Designing a nanobody against a NifB/NifX-related protein

The target is a bacterial protein related to the nitrogenase molybdenum-iron cofactor biosynthesis proteins NifB and NifX: MKIAIPLVHGKLSQHFGHCEEFVLLEIGADNKSIAGKSLHQPPAHEPGVLPRWLGELGADVIIAGGMGRRAQDLFTDNGIKVVVGAAAEAPEKLVTDYLQNTLVVGENYCDH

The starting binder is a nanobody, numbered sequentially along its chain: EVQLVESGGGLVQAGGSLRLSCVASGITISGSRMAWYRQPPGNERDWVATIFGSKTFYADSVKGRFTVSRDNAKNTLYLQMNSLEPEDTATYYCWDNESMIWGQGTLVTVSS

Predicted starting complex, target first:
Amino acid sequence: MKIAIPLVHGKLSQHFGHCEEFVLLEIGADNKSIAGKSLHQPPAHEPGVLPRWLGELGADVIIAGGMGRRAQDLFTDNGIKVVVGAAAEAPEKLVTDYLQNTLVVGENYCDH
Amino acid sequence: EVQLVESGGGLVQAGGSLRLSCVASGITISGSRMAWYRQPPGNERDWVATIFGSKTFYADSVKGRFTVSRDNAKNTLYLQMNSLEPEDTATYYCWDNESMIWGQGTLVTVSS
């Protein structure tokens, strides 16, 4: 399983469109450990470009802070599970909490 | 209970072809995001291919050689492997993203 997280200054970017890079965390066969980590420079931020690009990298899940409903739909259309409302934490912490079902998420402002 | 059972592995000469199957029970694969992974001897589990609806994604190392597909009536996922190379030698695993369940694996050995 590969989990994508948009980053700014090494932590989750709360503004999806303002991330500097994406990290892909590769989950071990035990479904608990982080087996690998890779950093990727995103292509131009245009509708549908990021979901397709992350799909081509094998991303199964994206964990984000805020994400508009149209962007969420484009990720799900590419079969990428979307988790919104996550705090600006280190990616390893977010993934560990996600795998343990202890990740706390707030409301996504884009739904209001 | 979700179960995934892989089959179709074996010994094949370089340049040959092989078709792997993954029979699912406890889920309906038509609505699932499913993937093939492989674990070369002594290495970590690597992503190979993903299917979700009509969308397919492939690792660069297998593009143009491998095809992921499914038969919804048989609740079975397939991996058609063509132009096999010695570096394709691995145990191949079926993965369901929603249940986070692995199959038991099927060994593929490609001899030169």

All structures and changes in binding come from a computational model, not from measurements.

1. The binder's R33, in CDR1, forms a salt bridge with target D60, hydrogen-bonds to the backbone of A59 and N78, and rests against G79. What consequence does R33I have for predicted binding? It becomes much weaker. The model cannot place the variant reliably, so its contacts are unknown. Isoleucine has neither a charge nor side-chain hydrogen-bond donors, which probably leaves the target's carboxylate and backbone oxygens without a partner. The starting design stays.

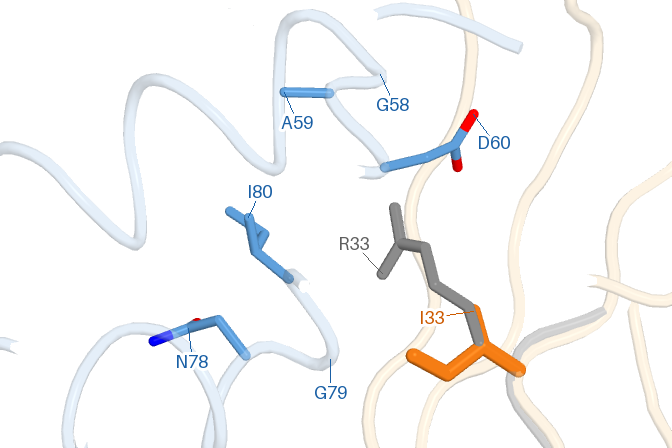
R33I laid onto the earlier pose, with the old side chain gray, the new one orange, and target residues including A59, D60 and N78 blue. Each close-up shows one of several predicted models, with close polar atoms joined by dashes; the discussion ignores those that don't recur across predictions.

2. R33P replaces the same arginine, the partner of target D60, with proline. Is this variant predicted to be a stronger or weaker binder than the starting design? Far weaker, and it is dropped. Again no dependable complex emerges. Proline cannot supply the arginine's polar contacts, and its ring may also strain the binder's backbone.

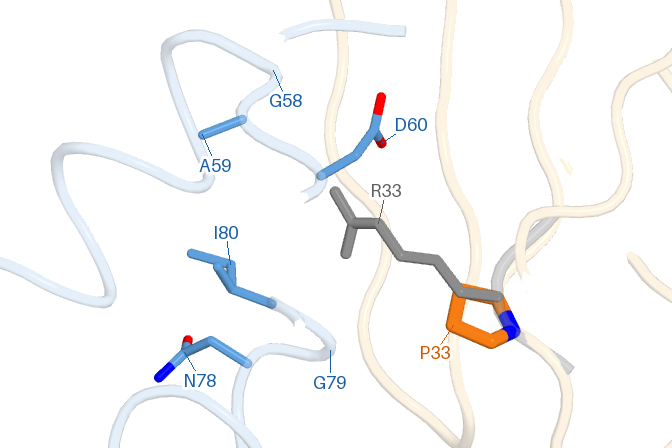
R33P laid onto the earlier pose, beside target A59, D60, N78 and G79.

3. The binder's K55, in CDR2, lies against target D77 and N78 at the end of a helix. How is K55Y expected to bind compared with the starting design? Much more weakly, so lysine stays. The variant's position on the target is uncertain, but a rigid aromatic ring may fit this spot less well than a slender, flexible chain.

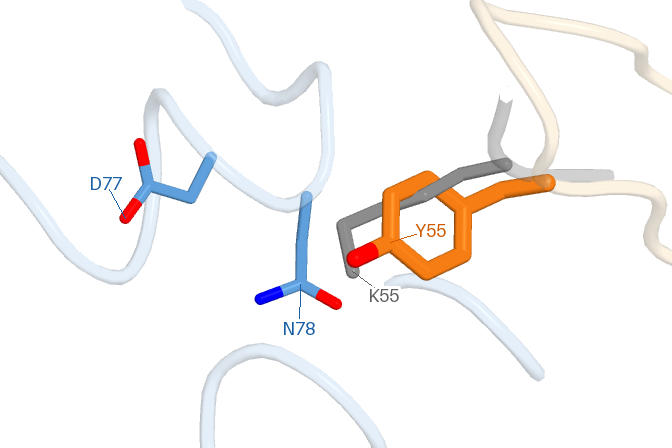
K55Y with target D77 and N78.

4. The binder's N97, in CDR3, sits against target D60. Does N97D send predicted binding up, send it down, or leave it flat? Down, sharply, and the change is discarded. No trustworthy arrangement is found. Aspartate is nearly the same shape as asparagine, so the likely cause is its negative charge, which would repel D60.

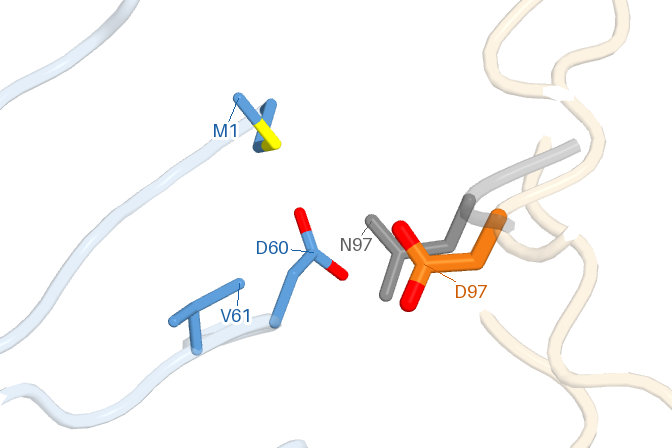
N97D laid onto the earlier pose, near target M1, D60 and V61.

5. K55R puts arginine in place of the binder lysine that touches target D77 and N78. Does it damage the interface? Yes, binding is predicted to suffer badly, and the starting design stands. The model does not settle on a binding mode. Since the positive charge is preserved, the broader tip of arginine is a possible cause.

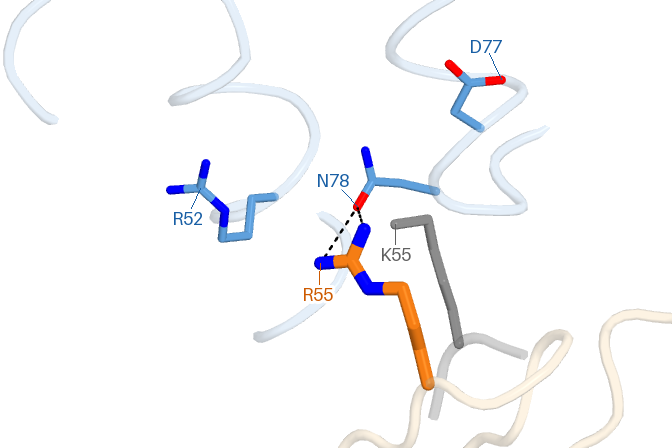
K55R with target R52, D77 and N78.

6. R33T puts a small hydroxyl-bearing residue where the binder's arginine reaches target A59, D60 and N78. Does it compromise predicted binding? Yes, severely, and it is set aside. The variant cannot be docked with any certainty. Threonine can form hydrogen bonds, but it is uncharged and probably too short to reach these partners.

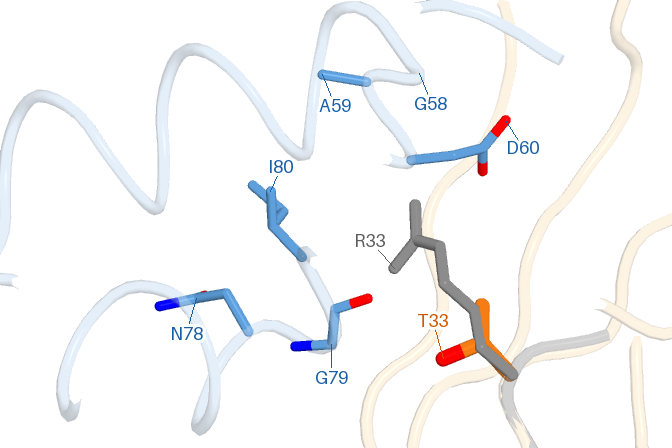
R33T laid onto the earlier pose, beside target A59, D60, N78 and G79.

7. K55E reverses the charge of the binder residue next to target D77 and N78. What does this do to predicted binding? It becomes far weaker, so the change is not kept. There is no reliable structure to inspect, but a carboxylate would plausibly be repelled by D77 and by the exposed backbone oxygens at the end of the helix.

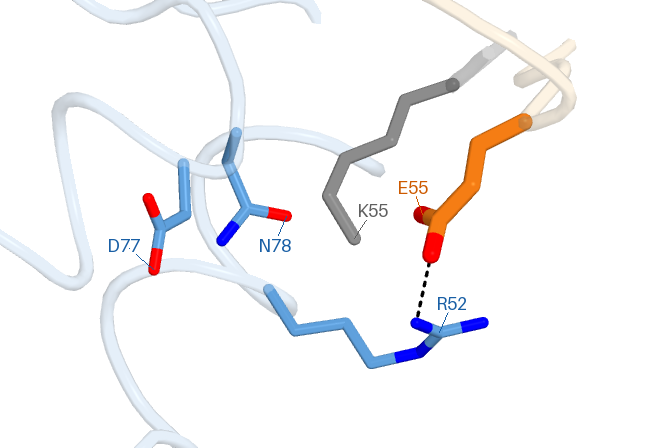
K55E with target R52, D77 and N78.

8. R33N offers an amide in place of the binder arginine that bonds to target D60 and the nearby backbone. Is the variant a stronger or weaker binder in the model? Much weaker, leaving the starting design in place. Its placement is also unresolved. Together with isoleucine, proline and threonine, asparagine suggests that this position needs length, positive charge or both.

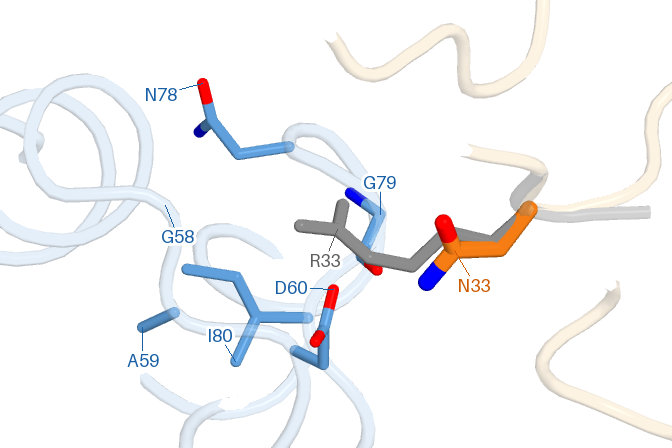
R33N laid onto the earlier pose, beside target A59, D60, N78 and G79.

9. The binder's Y58, in CDR2, only grazes target E56. How is Y58R predicted to bind compared with the starting design? More tightly, and it becomes the best design so far. The arginine also makes only glancing contact with E56, while the binder's W95 gains contact with target D60 and loses it with N31. These contacts do not clearly explain the gain, though a positive charge near this acidic surface may help at a distance.

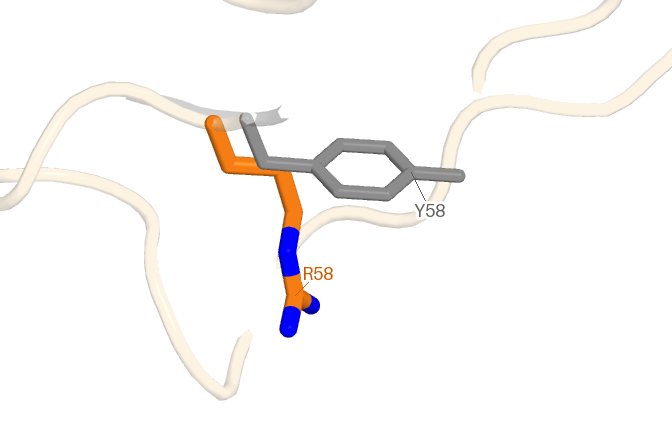
Y58R, with no target residue close enough to be drawn.

10. The binder's S32, in CDR1, has no lasting contact with the target. With S32L added to the Y58R design, is predicted binding up, down or flat? Down, so serine stays. Leucine does not engage the target either. Elsewhere the binder's N97 gains contact with target D60, and its K55 loses contact with N78. The effect is probably indirect, perhaps through a shift in the loop beside R33.

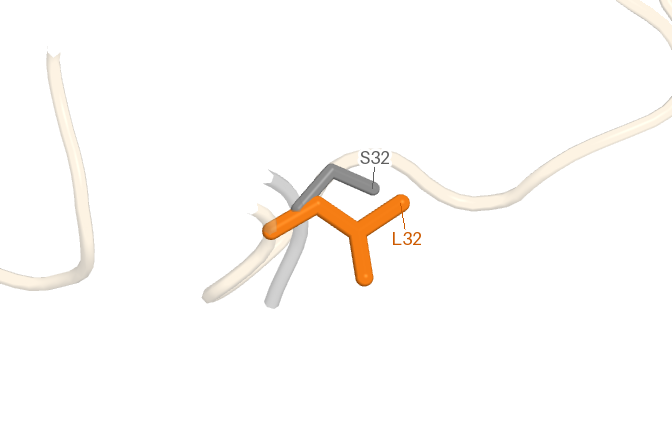
S32L, with no target residue near enough to show.

11. The binder's E98, in CDR3, likewise makes no consistent contact with the target. Does E98P harm the interface? No, it is predicted to benefit binding, and it is carried forward with Y58R. Proline stays clear of the target, and the binder's W102 loses a hydrogen bond to target N31, so the contacts do not account for the result. Proline may stiffen the loop, or removing a negative charge may ease the approach to target D60.

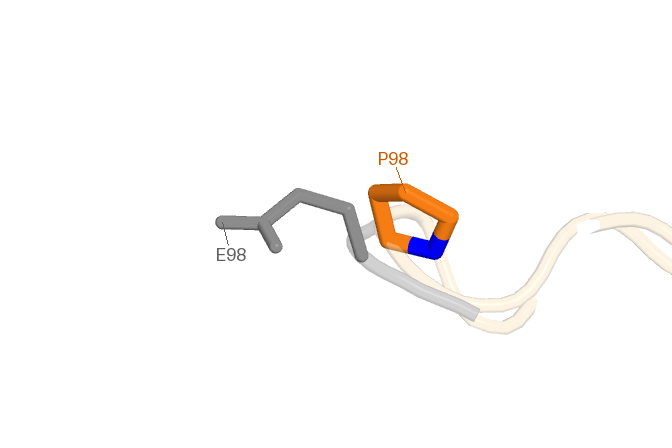
E98P, with no target residue within drawing range.

12. In the best design so far, the binder's R33 hydrogen-bonds to the backbone of target A59, N78 and G79, touches D60 and G79, and forms the salt bridge with D60. Does R33K compromise predicted binding? No, it is an improvement, and it joins Y58R and E98P. Lysine keeps the salt bridge, the bonds to A59 and G79, and the packing against G79, but gives up the bond to N78. Unlike the other replacements here, it is long and positively charged, which appears to be what the site needs. Its compact tip may fit better than arginine's, though the contacts do not establish this.

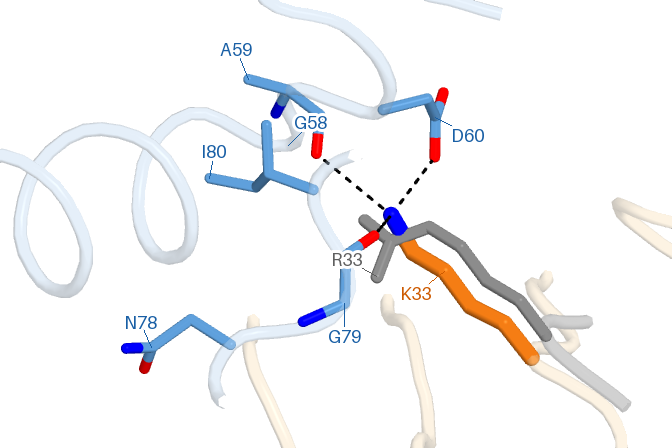
R33K with target A59, D60, N78 and G79.

13. The binder's R58 just brushes target E56. What consequence does R58K have for predicted binding? Essentially none, so arginine is retained. Lysine has the same marginal contact. That both basic residues serve equally well fits the idea that charge matters more here than exact shape.

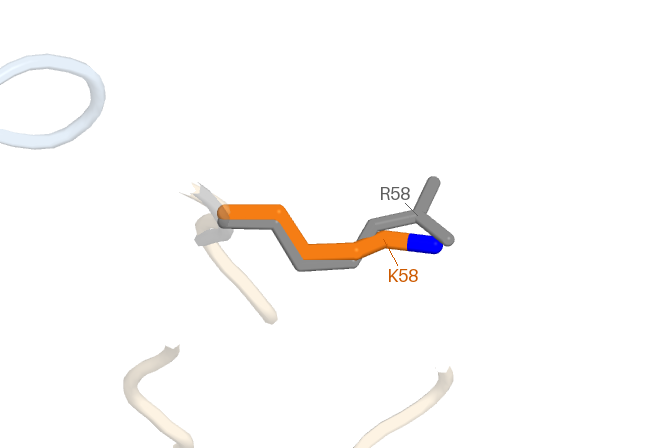
R58K, with no target residue close enough to be drawn.

14. The binder's F52, in CDR2, lies against target N78 and G79. Is the F52S variant expected to be stronger or weaker than the best design so far? Weaker, and phenylalanine stays. Serine loses N78 and hardly reaches G79. Glycine leaves its backbone open for a flat ring to cover, and serine is probably too small to do that job.

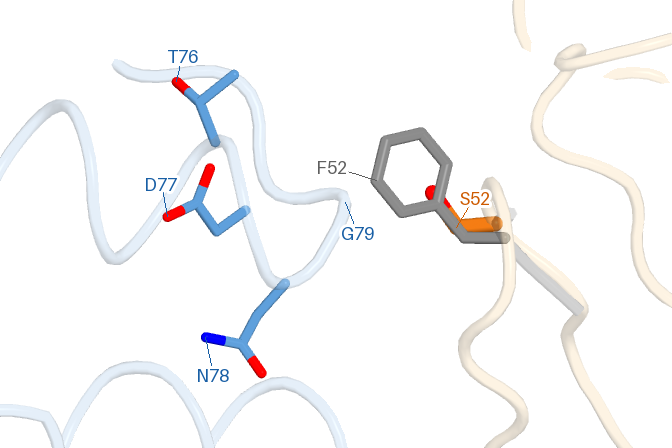
F52S with target T76, D77, N78 and G79.

15. F52H exchanges the same binder ring, which covers target N78 and G79, for a smaller polar one. How does the variant bind in the model? More weakly than the best design so far, so it is dropped. Histidine keeps the contact with G79 and adds a hydrogen bond to the backbone of T76, but loses N78. As with serine, the result suggests that broad nonpolar coverage is worth more here than a polar group.

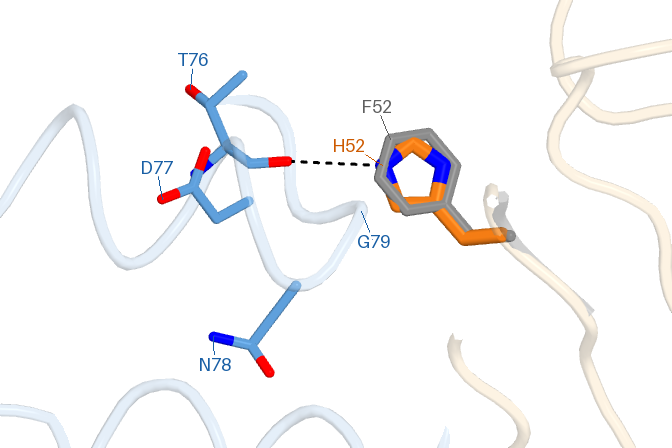
F52H with target T76, D77, N78 and G79.

16. The binder's F57, in CDR2, rests on G55 and E56 in a target helix. Does F57W move predicted binding up, down or not at all? Down, and the change is not adopted. Tryptophan keeps both contacts and reaches target N78 too, but the binder's F52 loses its own contact with N78. The larger ring may crowd its neighbor, and every change that costs F52's position this contact has lowered predicted binding.

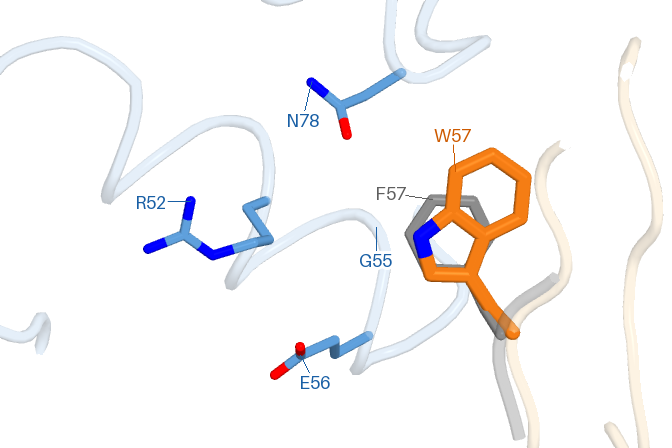
F57W with target R52, G55, E56 and N78.

17. In the best design so far, the binder's K55 hydrogen-bonds to target N78 and to the backbone of D77. Does K55R, tried now alongside R33K, Y58R and E98P, damage the interface? Yes, predicted binding suffers, though less drastically than in round 5, and lysine stays. Arginine makes the same hydrogen bonds, so the contacts do not explain the loss. Its extra bulk remains a possible reason.

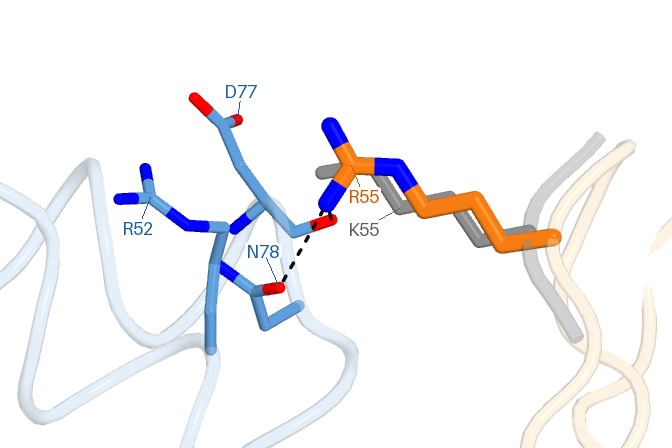
K55R with target R52, D77 and N78.

18. K55L puts a nonpolar side chain in place of the binder lysine bonded to target D77 and N78. Does it compromise predicted binding? No, it roughly matches the best design so far, which is kept. Leucine loses the hydrogen bonds and only skims both residues, so neither those bonds nor the charge appears essential. The position seems instead to disfavor bulky or acidic residues, although tyrosine and glutamate were tried only in the starting design.

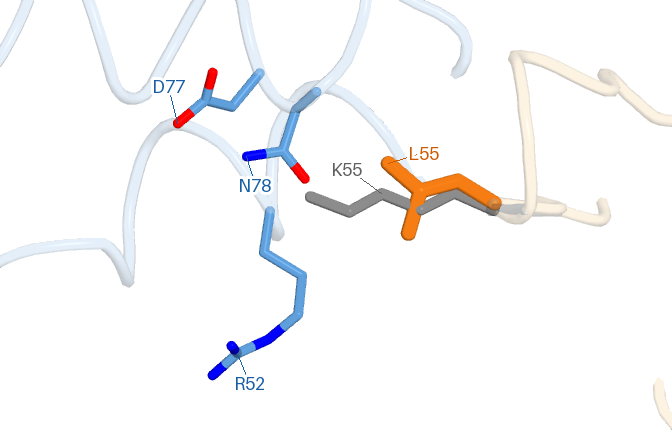
K55L with target R52, D77 and N78.

The best design overall carries R33K, Y58R and E98P. It is predicted to bind far better than the starting design, and the model is confident of its interface.

Its sequence is: EVQLVESGGGLVQAGGSLRLSCVASGITISGSKMAWYRQPPGNERDWVATIFGSKTFRADSVKGRFTVSRDNAKNTLYLQMNSLEPEDTATYYCWDNPSMIWGQGTLVTVSS

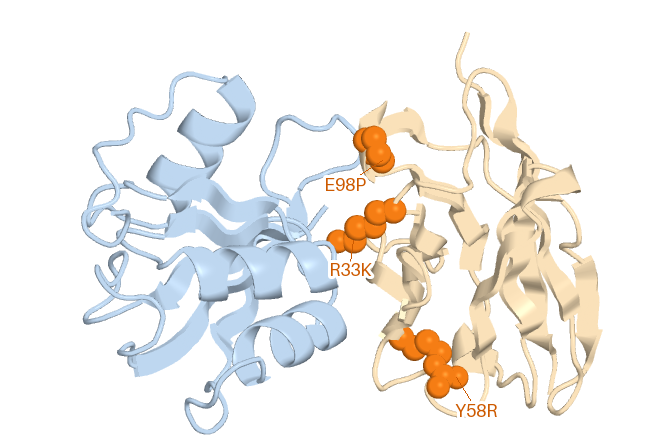
The final complex, with the target pale blue, the binder pale orange, and the side chains that differ from the start as orange spheres.

The predictions favor a long, positively charged side chain at binder position 33, preferably lysine, to pair with target D60 and bond to the backbone of A59 and G79. They favor phenylalanine at 52, over target N78 and G79, and at 57, over G55 and E56. Position 55, beside target D77 and N78, accepts lysine or leucine. At the margins, the model prefers arginine or lysine at 58 and proline at 98.

The rest of the modelled interface comes from binder residues that were never varied. W47 covers target E56, L57 and G58, while Y37, R45, W95, M100 and W102 between them hold target M1, A29 and N31, with W95 also touching D60.

The predictions argue against short or uncharged residues at binder position 33, acidic ones at 55 or 97, tyrosine or arginine at 55, smaller polar residues at 52, tryptophan at 57 and leucine at 32. Overall, they favor positive charge toward this target's acidic patch and well-fitted nonpolar rings over its exposed glycines.